# Designing a minibinder against an archaeal DUF3168 domain protein

The most distinctive feature of this site is a single asparagine, a polar residue in a loop surrounded by aromatic and hydrophobic neighbors. The target is a DUF3168 domain-containing protein from Archaea, and the binder is a helical minibinder. All structures and outcomes here are computed, not measured: each effect came from comparing the interface scores that a structure prediction model gave to two designs.

Target sequence: MVNKDTVFEDTFNVIWDLINGNVPDPESRTNTQWIFASFPDTTKRTFGGYPIIIVSNPRLSLVRGMNFSKNMYGNTILVNLDIYDTKSSRIDTIGSLIYKAFRDNISTLKSQKLHNMRMNASTTSTGVINGKKIHNRTFVVIFDYAE

Starting binder sequence: HNFKAYDNMSRADAAVMARFILRKAQAAYRPGLGVSPEALQQEIDLARFLARRSGDPELLRQVNDFAEEVRRNQ

The two are predicted to dock like this:
Amino acid sequence: MVNKDTVFEDTFNVIWDLINGNVPDPESRTNTQWIFASFPDTTKRTFGGYPIIIVSNPRLSLVRGMNFSKNMYGNTILVNLDIYDTKSSRIDTIGSLIYKAFRDNISTLKSQKLHNMRMNASTTSTGVINGKKIHNRTFVVIFDYAE
Amino acid sequence: HNFKAYDNMSRADAAVMARFILRKAQAAYRPGLGVSPEALQQEIDLARFLARRSGDPELLRQVNDFAEEVRRNQ
């Protein structure tokens, strides 16, 4: 029971480390954070502009796995990866790099009990943030969690 | 805020998730490039929802204490 305290944090950290280690900043910004755990305060002078990636909290889908059997949880873990950018075509490039980062590191994911990696994408939305036209697309990375 | 993704979460899992979100929000609240006020409030709202679902009154109190700290410093 005690090890359940870390399953969400461990999954978040694995995904966080893979994206940060394998997805280069398309703007080559030095000393500038562009990957975040929550949407940043874009009004701060320290905000380095777009693109940005938001790595969302992991969530479980328990509908398919009602039994937490001795050898398998039977849960699907989903993580939203939200990309915001002024250039919509660059969002698709970043999404491809994220997919590549996971595909190239499947053995690492499996060692963390994250199996059958797959990724879906939303349509692109467009809005205005601080007077700028900003495009957003959500990629959902999906794993089957198994002991 | 769409909390439907958490509708089927067990009470124990809700407690684990709420603790994670609370710790993450507290770390992000520290000085520096901060989280947007709207995103921070969304994290607090989710942590509260999950704490209520967990049935853990101490966890709910901890979330509410943090929420008040944030409100006082805004």

## N57 and the starting interface

That asparagine is the target's N57. In the starting design, binder residues K24 and E43 hydrogen-bonded to it, while M17 and I21 packed against it. Binder helix 1 also lay along the target helix bearing F8, E9 and F12, with F20 packed on E9 and F12 and R23 in a salt bridge with E9. Binder loop residues G34 and S36 made backbone-to-backbone hydrogen bonds with the target's D41 and F39.

## The R59 contact and the D41 backbone pairing

The first variant combined Y6Q and R19N. It was predicted to bind far more weakly than the starting design, which remained the best design so far. Y6, in the binder's first loop, had packed on the target's R59; R19, in helix 1, had no steady contact. The model could not place the variant reliably. Glutamine lacks tyrosine's aromatic ring, which may have cost the R59 packing, but the two replacements were not separated.

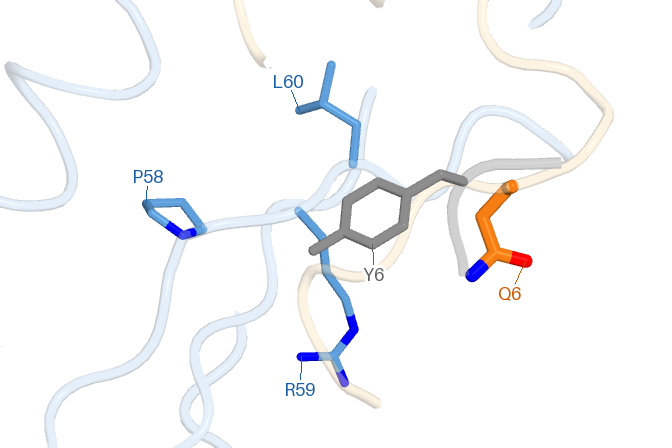
Close-up of Y6Q, laid onto the earlier design's pose, with the old side chain in gray, the new one in orange and target residues P58, R59 and L60 in blue. The close-ups each come from a single predicted structure, whose polar contacts are dashed; a bond that most other predictions lack is treated as absent in the text.

The next variant carried G34N alone. By the model, it was less likely to bind, and G34 was kept. This loop glycine had paired with D41 through backbone atoms only, and no trustworthy pose emerged for N34. Asparagine adds a side chain where there was none, so crowding is a plausible cause.

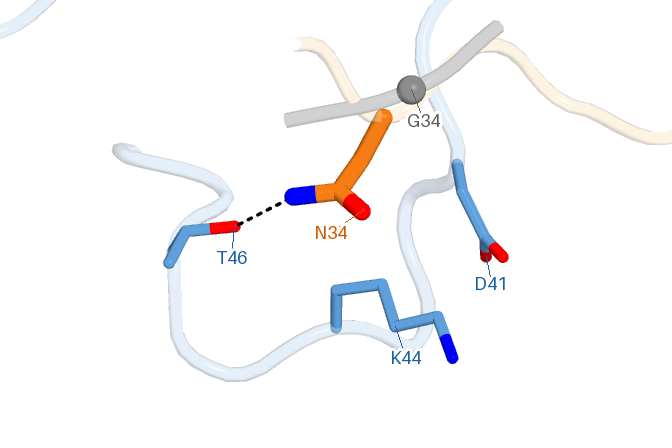
Close-up of G34N with target residues D41, K44 and T46.

## Helix 1 and the F39 contact

Three replacements came together in the following variant: D13E, K24N and A39F. The combination was computed to be strongly unfavorable and was not carried forward. D13 had made only slight contact with K4, F8 and L60 of the target, K24 had hydrogen-bonded to N57 and to the backbone of A37, and A39, in helix 2, had packed on F39. The variant's interface was not predicted reliably. Asparagine is shorter than lysine and uncharged, which may have hurt, but no single replacement can be blamed.

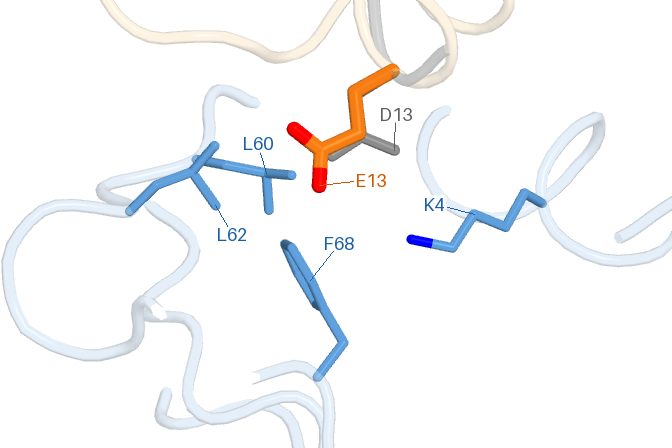
Close-up of D13E, laid onto the earlier design's pose, with target residues K4, L60, L62 and F68.

Another triple variant held F20H, L33A and A39K. It was far inferior by the score, leaving the best design so far unchanged. F20 had packed on E9 and F12, and A39 on F39, while L33 had no steady contact at that stage. Again the model settled on no dependable arrangement. Histidine is more polar than phenylalanine and probably suits F12 less well, though the other two changes may have contributed.

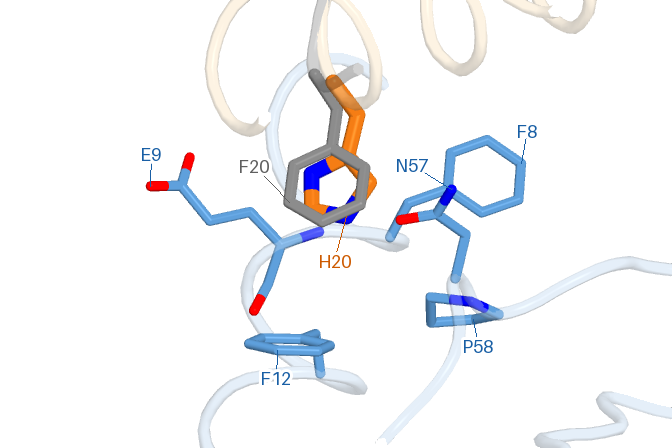
Close-up of F20H, laid onto the earlier design's pose, with target residues F8, E9, F12, N57 and P58.

## The hydrogen bonds at N57

K24Y was then tried by itself. The model judged this variant much less likely to bind, so K24 stayed. The lysine side chain had served both N57 and the backbone of A37; with tyrosine, the predicted pose was too uncertain to read. A rigid aromatic ring probably cannot stand in for a long, flexible, charged chain here.

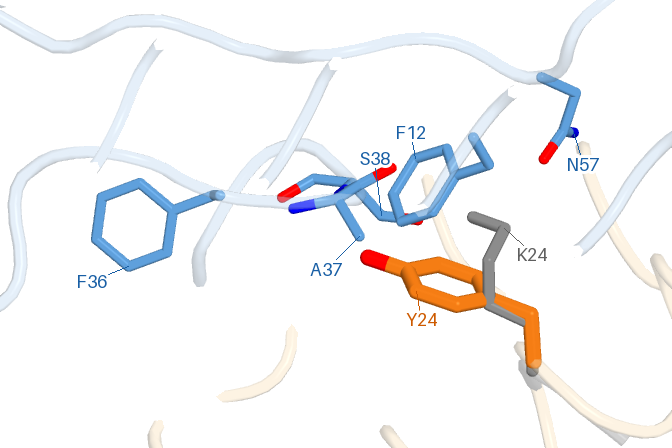
Close-up of K24Y, laid onto the earlier design's pose, with target residues F12, F36, A37, S38 and N57.

E43S changed the other partner of N57, in helix 2. This variant was predicted to bind more weakly, and E43 was retained. The glutamate had hydrogen-bonded to N57, whereas the serine variant gave no pose worth interpreting. Serine is polar too, but shorter, and may not reach.

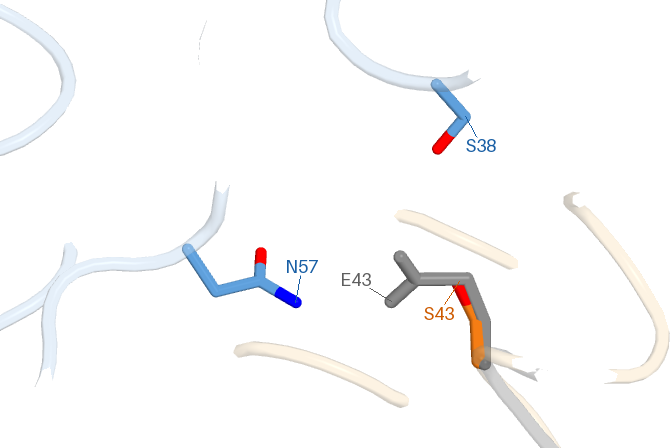
Close-up of E43S, laid onto the earlier design's pose, with target residues S38 and N57.

## From the 33–36 loop to K4 and F68

The next variant paired D13E with V35P. It was superior by the score, and both replacements were carried forward. E13 made only slight contact with F8, and P35 grazed the same target residues as V35 had: S38, F39, P40 and D41. Nearby, L33 now packed on F47. These small shifts do not fully explain the gain, nor do they show which replacement produced it.

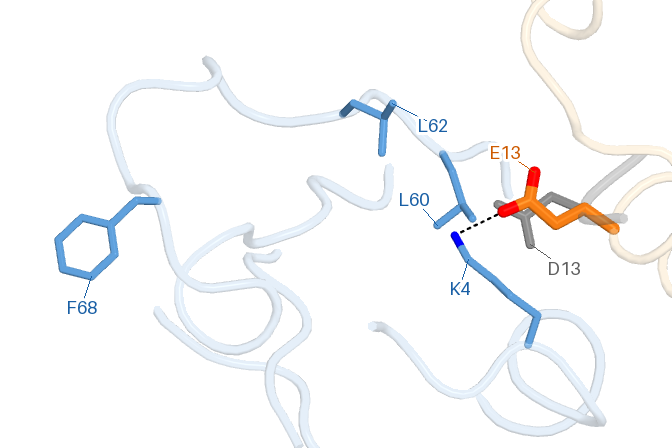
Close-up of D13E with target residues K4, L60, L62 and F68.

N2D, A12E and A27R were introduced together on that design. The resulting variant was predicted to bind more tightly, and D2, E12 and R27 became part of the best design so far. All three original residues had lacked steady contacts, and D2 still had none. E12 formed a salt bridge with K4 and packed on K4 and F68, despite sitting near the like-charged D5. R27 formed a salt bridge with E9. Opposite charges at these two places probably helped, although the shares are unknown.

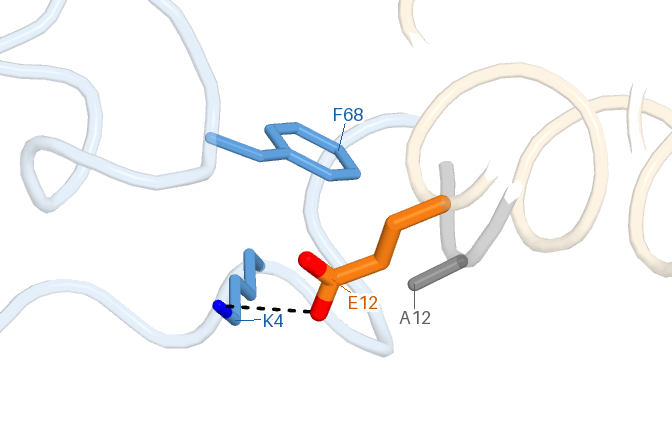
Close-up of A12E with target residues K4 and F68.

E13I was a single replacement at a position already changed once. It was computed to be favorable, and I13 was kept. E13 had packed on L60 and F68; I13 packed on F8 and F68. An uncharged, hydrophobic side chain likely suits these two phenylalanines better than glutamate does. The gain came even though E12 and V16 lost their packing on F68.

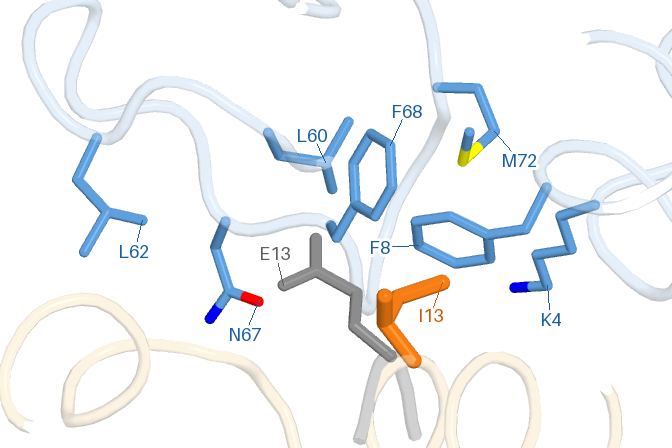
Close-up of E13I with target residues K4, F8, L60, L62, N67, F68 and M72.

A5P altered the binder's first loop. By the model, this variant was about as likely to bind as the best design so far, which was left as it was. A5 had only brushed L62, and P5 had no steady contact, so there was little to lose.

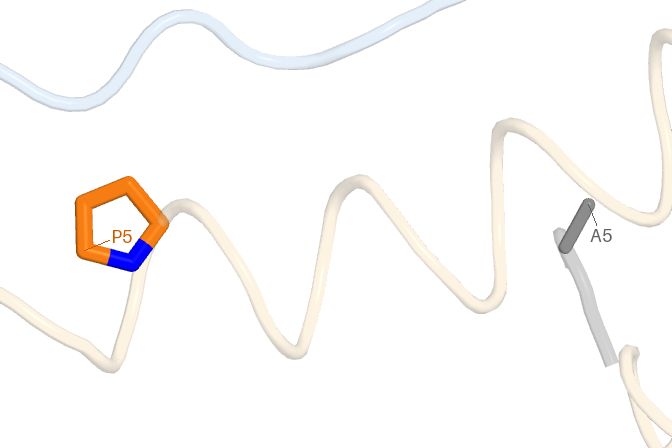
Close-up of A5P, with the old binder laid onto the new pose and no target residue close enough to be drawn.

## F12 and N57

F20Y and K24L were tested as a pair. The variant was predicted to bind far more weakly, and neither replacement was kept. F20 by now packed on F8, E9, F12, N57 and P58, while K24 packed on F12 and A37 besides making its two hydrogen bonds. The model had no firm placement for the pair. Leucine cannot form lysine's side-chain hydrogen bonds, a likely part of the loss; the effect of tyrosine's added hydroxyl cannot be separated from it.

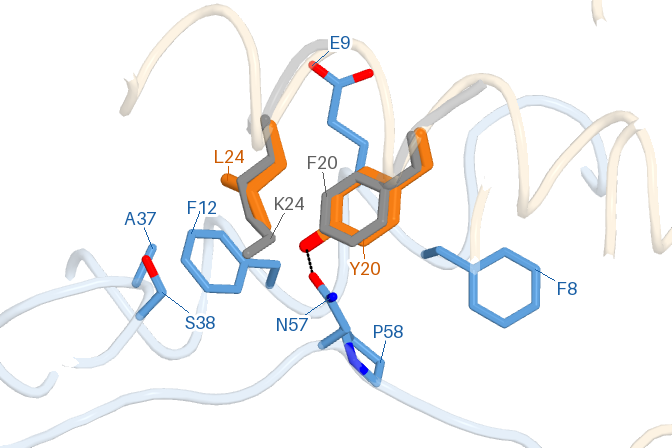
Close-up of F20Y and K24L with target residues F8, E9, F12, A37, S38, N57 and P58.

L46I followed, in helix 2. Its score was level with that of the best design so far, and L46 remained. Leucine had made only marginal contact with N57, and isoleucine made none that lasted, while M17 gained packing on R59. Swapping one hydrophobic residue for another of equal size apparently mattered little here.

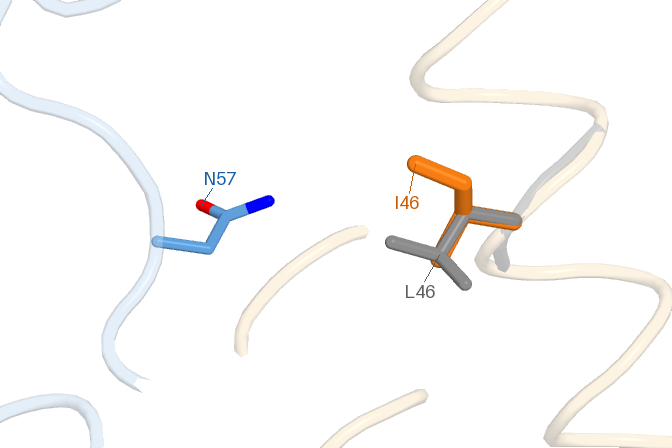
Close-up of L46I with target residue N57.

## From L62 to F47

S10W put a large aromatic residue in the first loop. The variant was computed to be neither favorable nor unfavorable, and S10 was retained. Serine had lightly touched F68 and S69; tryptophan packed on L62 instead, and E43 gained a hydrogen bond to S38. Why these additions brought no predicted benefit is not clear from the contacts.

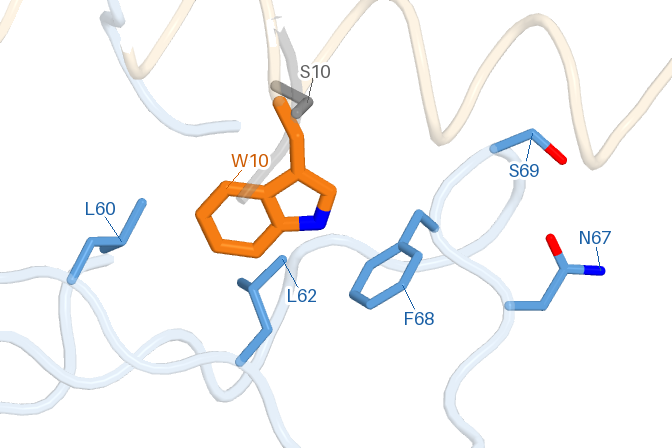
Close-up of S10W with target residues L60, L62, N67, F68 and S69.

L33I, A39G and L46I were then combined. This variant was far inferior by the score, and nothing from it was adopted. L33 had packed on F36, P40, K44, T46 and F47, but I33 kept only T46. G39 lost the packing on F39. L46I had been neutral alone, so the loss probably lies with the other two, whose smaller or differently shaped side chains filled less of the interface.

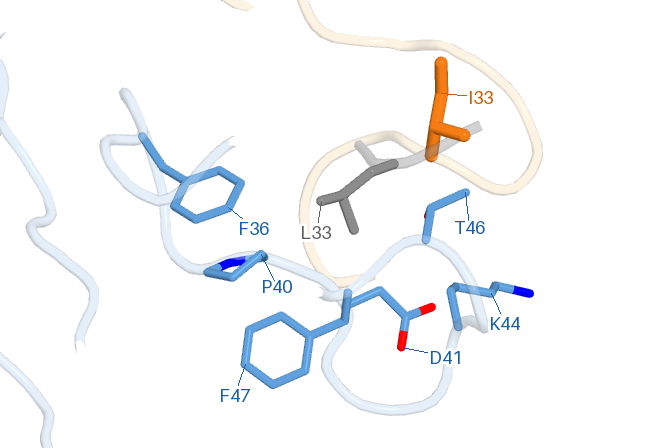
Close-up of L33I with target residues F36, P40, D41, K44, T46 and F47.

## E9, F12 and A37

R27I tested one of the earlier additions by itself. The model rated the variant much less likely to bind, so R27 stayed. By this stage R27 only skimmed E9, and I27 had no steady contact. I13 also lost its packing on F68, and K24 its packing on F12. Losing a positive charge near acidic E9 may be part of the cause, but so light a contact hardly accounts for so large a drop.

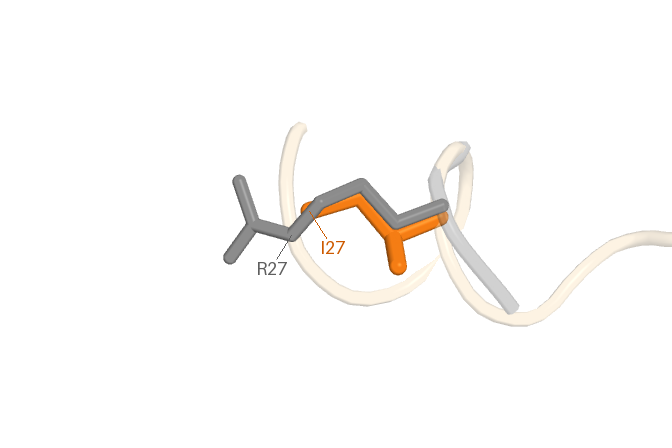
Close-up of R27I, with the old binder laid onto the new pose and no target residue close enough to be drawn.

S10N and K24R were made together. They were computed to be unfavorable, and both were set aside. N10 packed on F68, and R24 kept both hydrogen bonds and the packing on F12 and A37 while adding N57. The contacts therefore do not explain the result, and the two replacements were not separated.

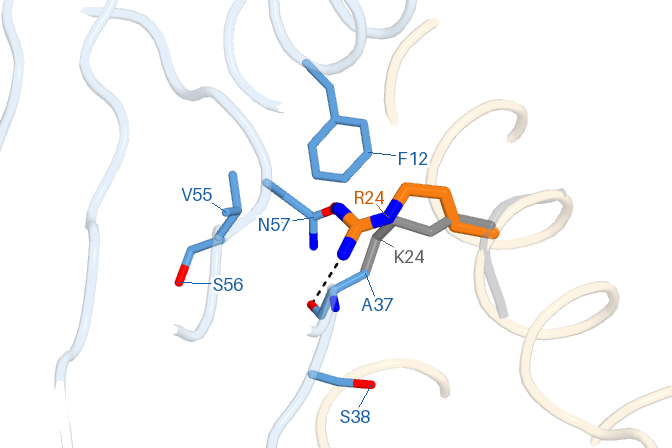
Close-up of K24R with target residues F12, A37, S38, V55, S56 and N57.

## The whole interface

The overall best design was the one carrying N2D, A12E, D13I, A27R and V35P. It was predicted to bind far more tightly than the starting design, through a confidently modelled interface.

Best binder sequence: HDFKAYDNMSREIAAVMARFILRKAQRAYRPGLGPSPEALQQEIDLARFLARRSGDPELLRQVNDFAEEVRRNQ

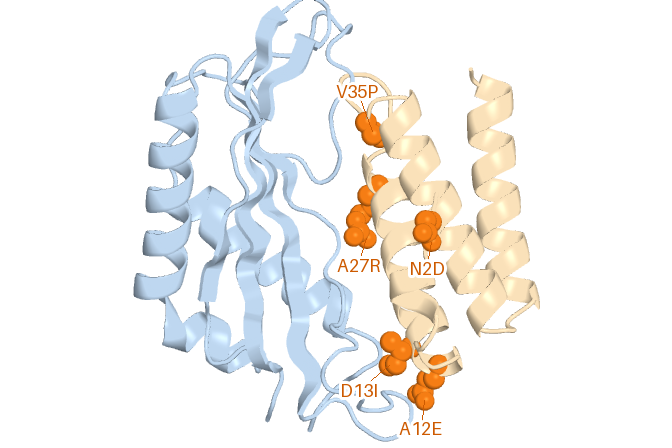
The whole complex, with the target in pale blue, the binder in pale orange and the side chains that differ from the start as orange spheres.

## What this target wants from a binder

The predictions favor a hydrophobic strip on helix 1 facing F8, F12 and F68. Isoleucine at 13 was the clearest improvement, tested alone. Phenylalanine at 20 is best kept, since histidine and tyrosine both appeared in much weaker variants, though never alone. V16, M17 and I21 complete the strip but were never varied.

Around it, charge should complement the target: glutamate at 12 for K4, and arginine at 23 and 27 near E9. Only R27 was tested by removal, with a large predicted loss; E12 arrived in a favorable group.

N57 wants polar partners. Lysine at 24 and glutamate at 43 are favored; tyrosine at 24 and serine at 43 each did worse alone. Even arginine at 24 brought no gain, although S10N accompanied it.

At the loop, the predictions favor glycine at 34 and leucine at 33, with a small alanine at 39 against F39. The evidence for 33 and 39 comes only from combined replacements. Proline at 35 is acceptable, its own contribution unresolved. Positions 5 and 46 tolerated the changes tried, and tryptophan at 10 added contacts without predicted benefit. What to avoid, above all, is trading away the polar contacts at N57, the charge at 27 or the bare backbone at 34.